# Side-chain substitutions in a minibinder against a PAS domain

The surface covered by this binder centered on one helix of the target, running from an arginine at one end to a patch of methionine and alanines at the other. Beside it lay a glycine-containing loop, a proline-rich stretch near the N-terminus and parts of several strands. The target was a PAS domain-containing protein from Alphaproteobacteria, and its partner was a 68-residue minibinder.

Target sequence: MLTPVSSRGPAPVDPDALGDDAIGQLARYWQELADAAGGVPLRSAFDPGRVRRLLPRLIVVEHLGDHDFRYRLLGTEVDHFTKARYTGRRTSEIAGHGYGNRIHALYMATLAAARPIGMTLPYVGTSSICSSVRQIAVPFRTGDEPDQIISLIEFELRQNLIPAMIPAEQRRLI

Starting binder sequence: MAKPISPLGERLVRLFQEAADAPLPEEMELTGEQEELFRQAMASSKRDRDFAEAVYGYLQNPDGNRVF

Predicted structure:
Amino acid sequence: MLTPVSSRGPAPVDPDALGDDAIGQLARYWQELADAAGGVPLRSAFDPGRVRRLLPRLIVVEHLGDHDFRYRLLGTEVDHFTKARYTGRRTSEIAGHGYGNRIHALYMATLAAARPIGMTLPYVGTSSICSSVRQIAVPFRTGDEPDQIISLIEFELRQNLIPAMIPAEQRRLI
Amino acid sequence: MAKPISPLGERLVRLFQEAADAPLPEEMELTGEQEELFRQAMASSKRDRDFAEAVYGYLQNPDGNRVF
Repeated sequence: MLTPVSSRGPAPVDPDALGDDAIGQLARYWQELADAAGGVPLRSAFDPGRVRRLLPRLIVVEHLGDHDFRYRLLGTEVDHFTKARYTGRRTSEIAGHGYGNRIHALYMATLAAARPIGMTLPYVGTSSICSSVRQIAVPFRTGDEPDQIISLIEFELRQNLIPAMIPAEQRRLI
Repeated sequence: MAKPISPLGERLVRLFQEAADAPLPEEMELTGEQEELFRQAMASSKRDRDFAEAVYGYLQNPDGNRVF
């Protein structure tokens, strides 16, 4: 089966250019905190009450140094799609999450950029109705340097299961 | 506002983005420009060096494009 999801590698995100979806809501809340802090905000400034509806899709990640991270919290919707309970575990202990993997590089890019980074990835998990994963990651700090990430995951539904008005020229094979 | 990404960091983001947007080859060979970028980043700040190492590791892993 053809998976028509286009991959978009990590790129800095302008929060004001995003839509009203969950990714845009998190990015704009982060920018509010960053403006108040004059830089990367303290992790303690993050108030879950401001983003209560996003919590099931959040991932909280702690940078441990030496190319390792620890998952501090995965929202319940994330746990459902990953079929795993990663909370408390290190990325080096999880196949596909440590050094050398795209998700690890995304987390490192977010810390290095010190601003929101967005990415779209094809979904290769077990759900038959999910076609892609959209993700944003935003940095925080506990000390002087960015060392915390909050990420939000959006699972996109497979569009080929819904009848669509496709222009005739796009229906041709080739 | 937090310190902006460095110019070397920006180049690393673009390299990461380009690699993530295309199928990774089974055997990755760096171009001369990429080798020079990594050389410069390894001689730069800890932030740039750590990010360069992460991008390099990703480029060297043919399975690195796995999703959850």

All structures and changes in binding described here were computed, with none measured at the bench. Each mutant was built from the running best, initially the starting binder, and compared with it. Substitutions always refer to the binder.

## F16K and E53Y

In the binder's first helix, F16 nestled among the target's P10, R102, A105, L106 and A109. In its third helix, E53 hydrogen-bonded to target H67 and, through its backbone, to target Y99. My read on the prediction for F16K with E53Y: probably a large loss in affinity.

The mutant had no reliable placement on the target. Putting a charged lysine into a mostly nonpolar site was a plausible cause, but this pair alone could not divide the blame.

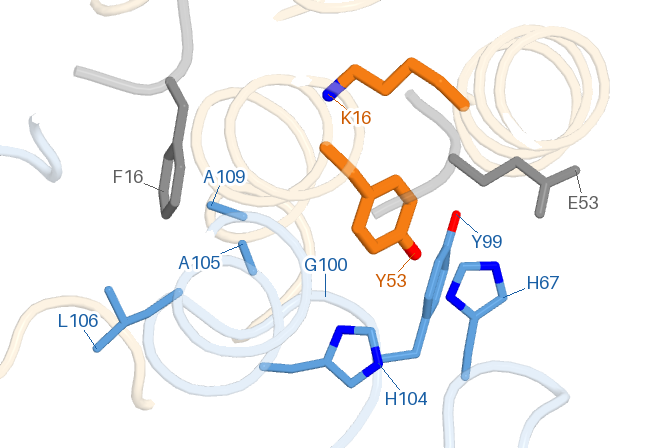
F16K and E53Y laid onto the earlier pose, with old side chains in gray, new ones in orange, and target residues including H67, Y99, L106 and A109 in blue. Only one of the repeated predictions is pictured each time, with dashes for its possible hydrogen bonds; only those that persist from model to model count as bonds in the text.

## A20N and Y58N

This mutant put asparagine at two binder positions. A20, in helix 1, rested on target P10 and made a backbone hydrogen bond to target R102, while Y58, in helix 3, both packed against and hydrogen-bonded to that arginine. Predicted affinity was far lower than for the running best.

The complex was too uncertain to show new contacts. Both substitutions may have disturbed the arginine's surroundings, one by adding polar bulk and the other by removing a ring.

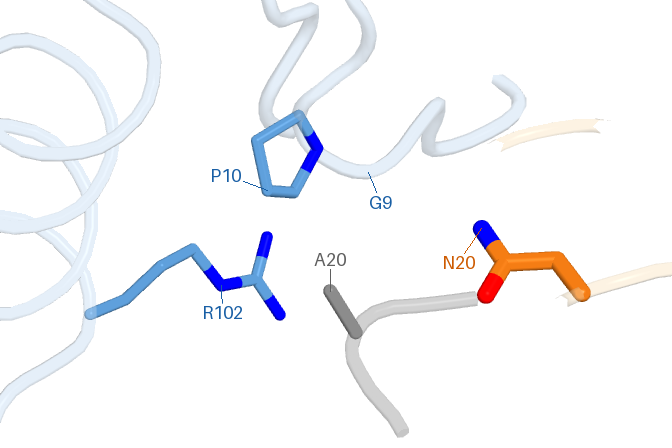
A20N laid onto the earlier pose, near target G9, P10 and R102.

## R47Y

The binder's R47, in helix 3, lay against target A112. Replacing it with tyrosine was expected to lower affinity sharply.

No convincing binding geometry emerged. Arginine can bend its slender chain along a surface while leaving its charge in water, something a stiff ring may have been unable to imitate.

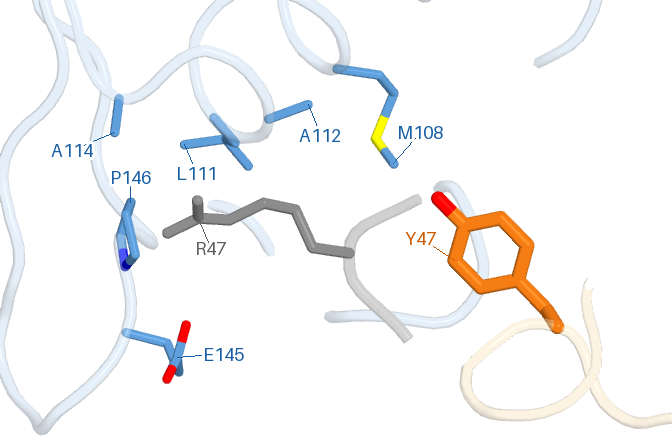
R47Y laid onto the earlier pose, near target M108, L111 and A112.

## Y58Q

Here Y58, the helix 3 partner of target R102, became glutamine with nothing else changed. Think of Y58Q as a major downgrade to predicted binding.

The binder's position was left unresolved. Glutamine can still form hydrogen bonds, so the missing ingredient was probably the aromatic face, a good match for arginine's flat, charged end.

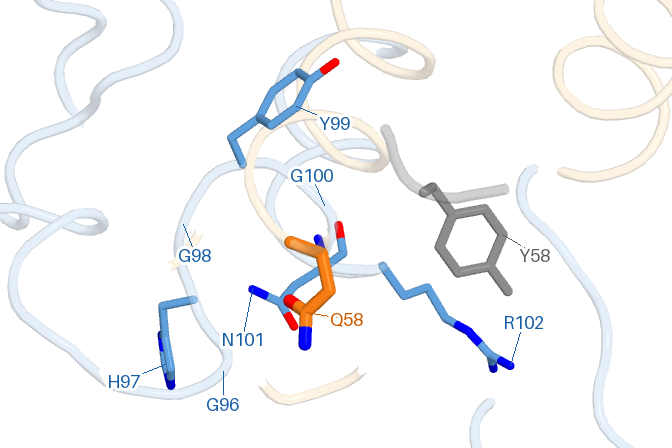
Y58Q laid onto the earlier pose, beside the target stretch from G96 to R102.

## Q17K

Q17, in the binder's helix 1, touched target G9. Taken on its own, Q17K appeared to strongly disfavor binding in the model.

There was no trustworthy complex to inspect. A new positive charge near target R8 could have been repulsive, though no contact confirmed this.

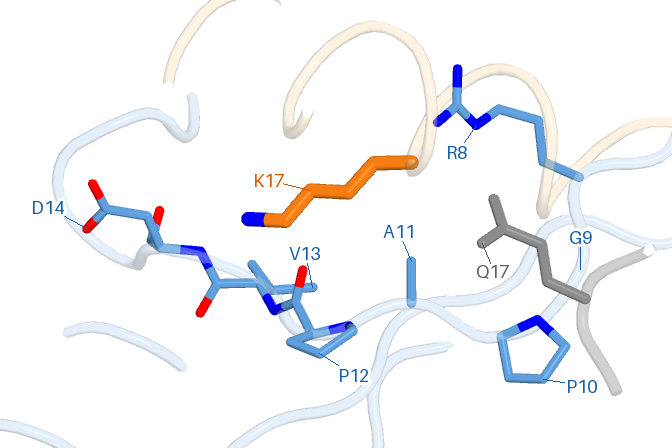
Q17K laid onto the earlier pose, beside the target stretch from R8 to D14.

## R47W

Tryptophan replaced the helix 3 arginine that leaned on target A112. I read the prediction for R47W as a probable steep drop in affinity.

Like the tyrosine mutant, this one could not be placed with confidence. Together they suggested that the position needed arginine's flexibility or charge, or lacked room for a ring.

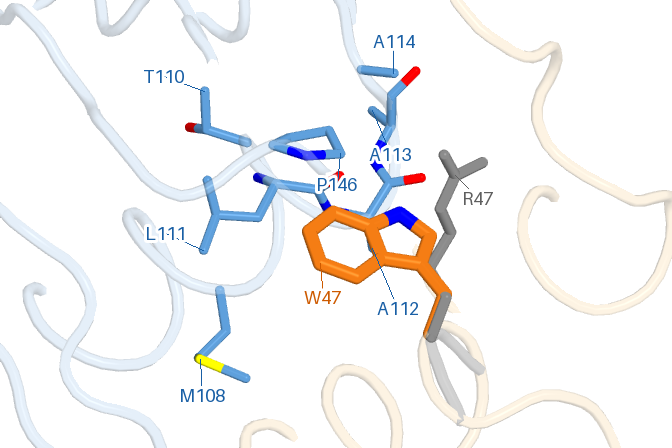
R47W laid onto the earlier pose, near target M108, A112, A113 and P146.

## N61G and R66P

Both substitutions fell in the binder's C-terminal loop. N61 sat against target G100 and hydrogen-bonded to its backbone, whereas R66 only grazed target G96. Against the running best, this mutant's computed affinity was much lower.

Its contacts could not be assigned reliably. Glycine removes a hydrogen-bonding side chain and loosens the backbone, while proline restricts it, so either might have reshaped the loop.

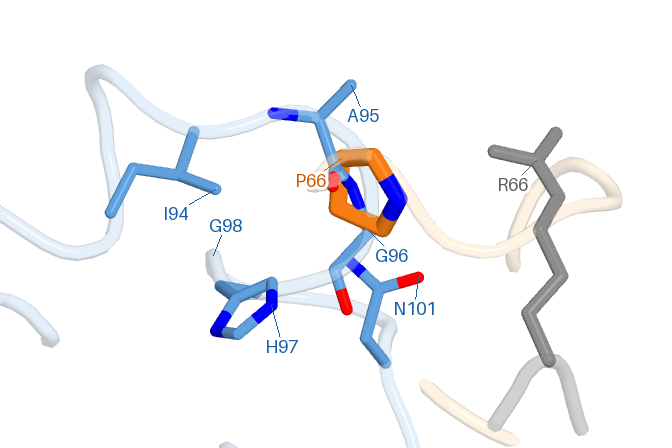
R66P laid onto the earlier pose, near target G96, H97 and N101.

## E53Y

This time the helix 3 glutamate, with its hydrogen bonds to target H67 and Y99, was changed alone. E53Y was expected to lower affinity for the target.

The bound arrangement was again uncertain, but losing the carboxylate that paired with the histidine was a reasonable explanation. The setback was smaller than with F16K included, suggesting that the lysine had done damage of its own.

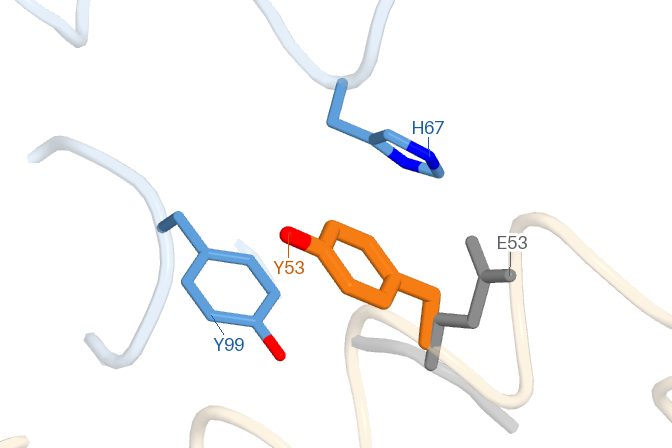
E53Y with target H67 and Y99.

## V13L

V13, in the binder's helix 1, only just reached target P10 and P12. Think of V13L as an upgrade to predicted binding, and it became the running best.

The leucine settled against target P12, although binder Q17 lost its contact with target G9. One extra carbon probably let the side chain close a gap to the nonpolar proline ring.

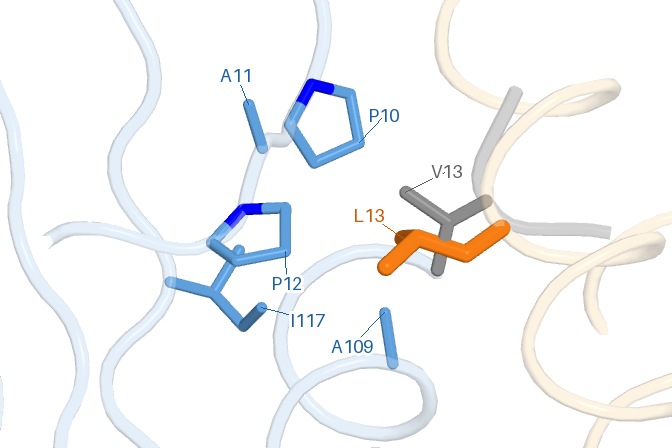
V13L with target P10, A11, P12, A109 and I117.

## D21A and D63N

With L13 in place, two binder aspartates were replaced. D21, in helix 1, lay against target R8 and hydrogen-bonded to the backbone of target G9, while D63, in the C-terminal loop, brushed target N101. Taken together, D21A and D63N appeared to favor binding in the model, and both were carried forward.

A21 merely skimmed target S7 and G9, N63 had no lasting contact, and binder Q17 regained its packing on target G9. These contacts did not readily explain the gain. Shedding charge may have reduced the cost of displacing water, but neither substitution could be credited alone.

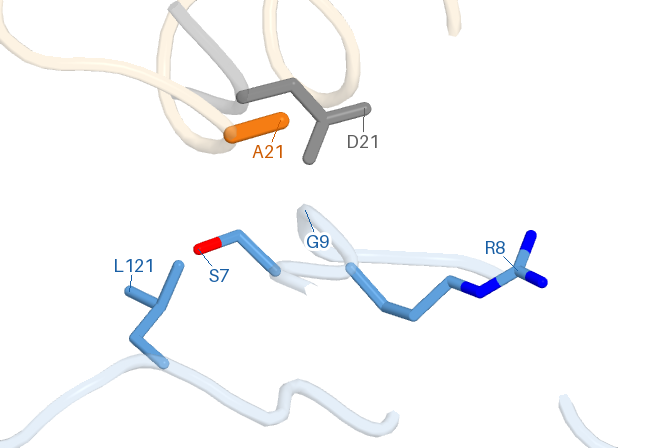
D21A with target S7, R8, G9 and L121.

## S6T and Q60R

Neither S6, in the binder's N-terminal loop, nor Q60, in helix 3, consistently touched the target. My read on S6T with Q60R: probably no real difference in predicted affinity. The running best stayed as it was.

Both new side chains also stayed clear of the target, which likely explained the tolerance. Binder V67 picked up a contact with target H97, to no evident benefit.

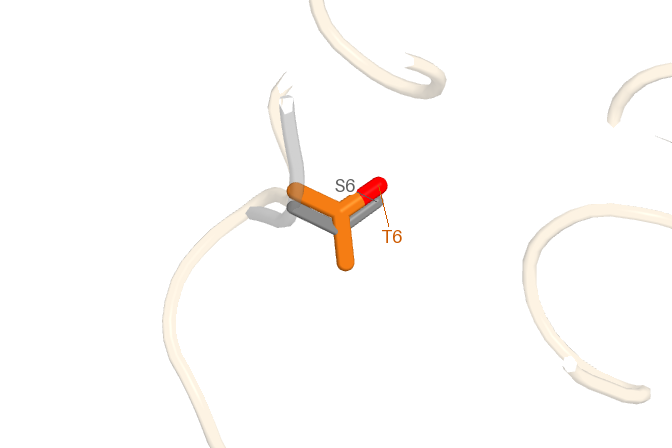
S6T, with no target residue close enough to be drawn.

## G64Y

G64, in the binder's C-terminal loop, shared a backbone-to-backbone hydrogen bond with target R102. With tyrosine there, modelled affinity fell far below that of the running best.

The ring packed against target G100 and N101, but the hydrogen bond was gone. Glycine permits close approaches and unusual backbone angles, and the loop probably needed that freedom to make the bond.

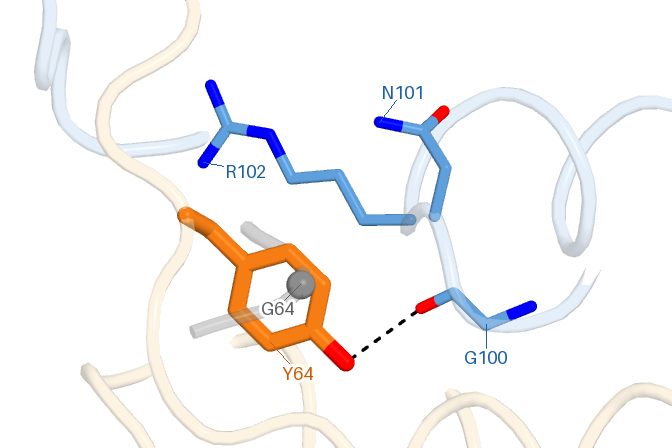
G64Y with target G100, N101 and R102.

## Q17T and F68Q

In the running best, Q17 of helix 1 touched target G9 and P10, and the terminal F68 sat among target I59, T82, H97, I103 and I153. Q17T with F68Q was expected to leave affinity about intact, and the pair was not kept.

T17 retained the packing and added a hydrogen bond to the backbone of target P10, while Q68 made no steady contact. Elsewhere, binder Y58 gained packing on target N101 and A105, and binder F16 lost it on target R102. Gains may have offset losses, or the terminal ring may have mattered less than its many neighbors implied.

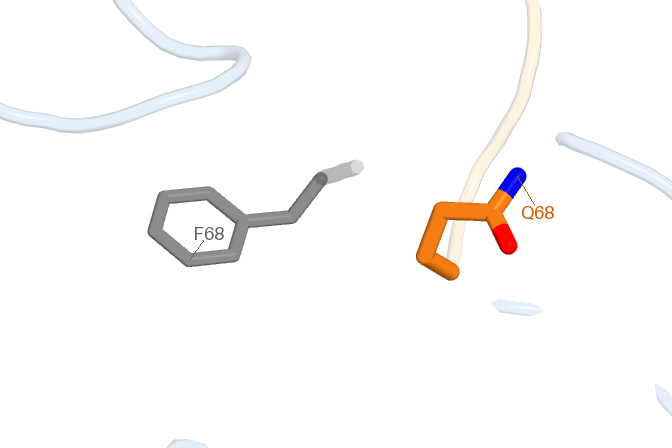
F68Q, with the old binder laid onto the new pose and no target residue near enough to be drawn.

## F51H

F51, in the binder's helix 3, covered target M108, A109 and A112. Think of F51H as a severe downgrade to computed binding.

No dependable pose was found. Histidine keeps a ring but is smaller and more polar, probably a poor trade on a patch of methionine and alanines.

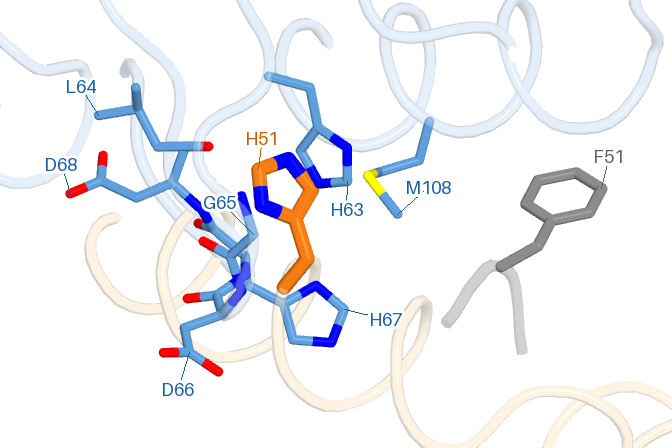
F51H laid onto the earlier pose, with target M108 and the target stretch from H63 to D68.

## D50L

The neighboring binder residue, D50, made only glancing contact with target H67 and M108. By itself, D50L appeared to weigh heavily against binding in the prediction.

The leucine packed against target M108, L111 and A112. Binder I5 reached target R115, and binder Q17 and R47 gained hydrogen bonds to the target backbone at P10 and A113, respectively. Meanwhile, binder A2 let go of target V40 and P146, and binder F16 of target R102. The binder may have shifted unfavorably, but the contacts did not account for so large a loss.

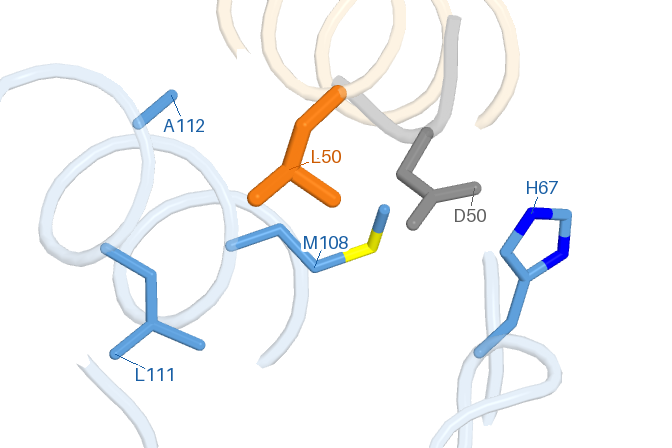
D50L with target H67, M108, L111 and A112.

## A21V

The alanine now at position 21 of helix 1 scarcely reached target S7 and G9. My read on the prediction for A21V: probably a gain in affinity. It became the running best.

The valine packed against target R8, while target N101 gained packing from binder Y58 and a hydrogen bond from binder N61. The original aspartate had also touched that arginine, so valine's advantage may have been filling the space without bringing a charge that needed water.

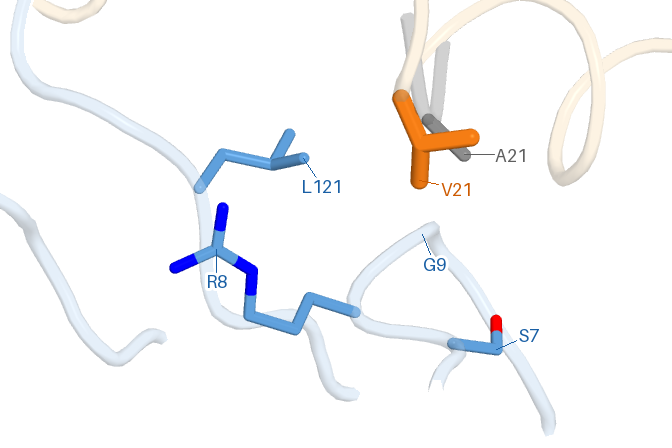
A21V with target S7, R8, G9 and L121.

## Y58E

Glutamate replaced the helix 3 tyrosine, which by now lay against target N101 and R102. Predicted affinity came out far lower than for the running best.

The model offered no credible complex. An acid beside an arginine might look attractive, but this result, like Y58Q and the pair containing Y58N, was consistent with a need for the ring's broad surface.

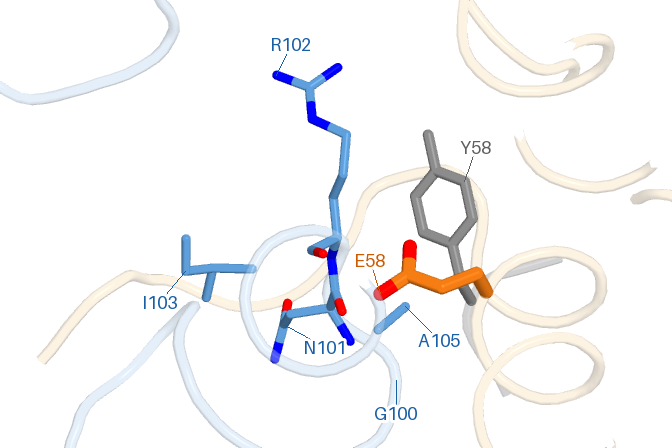
Y58E laid onto the earlier pose, near target G100, N101, R102 and A105.

## V13L, D21V and D63N together

The best design overall was the A21V mutant, which differed from the start by V13L, D21V and D63N. Its predicted binding was far better than the starting binder's, and its interface was modelled with confidence.

Final binder sequence: MAKPISPLGERLLRLFQEAAVAPLPEEMELTGEQEELFRQAMASSKRDRDFAEAVYGYLQNPNGNRVF

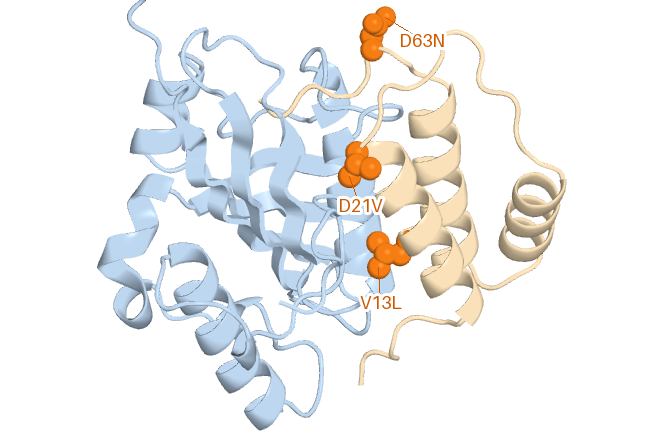
The whole final complex, with the target in pale blue, the binder in pale orange and the side chains from V13L, D21V and D63N as orange spheres.

## What this target wanted from a binder

Along the target helix, the predictions favored aromatic side chains: binder F16 and F51 on the nonpolar patch, and binder Y58 against target R102. They also favored keeping the binder's flexible R47 beside target A112, its E53 paired with target H67, and a glycine at 64 for the backbone bond to target R102. Binder A20 and N61 contributed hydrogen bonds too, though each was changed only as part of a pair.

Facing the target's N-terminal stretch, the predictions preferred modest nonpolar side chains, with binder L13 on target P12 and binder V21 on target R8. Binder positions 6, 60 and 63 accepted the substitutions tried, as did 17 and 68 when changed together to threonine and glutamine.

The binder changes to avoid, according to the predictions, were smaller polar or charged replacements for the three central aromatics, rings at 47, 53 or 64, lysine at 17, and N61G combined with R66P. Leucine at 50 belonged with them, since it added nonpolar contact yet greatly weakened predicted binding.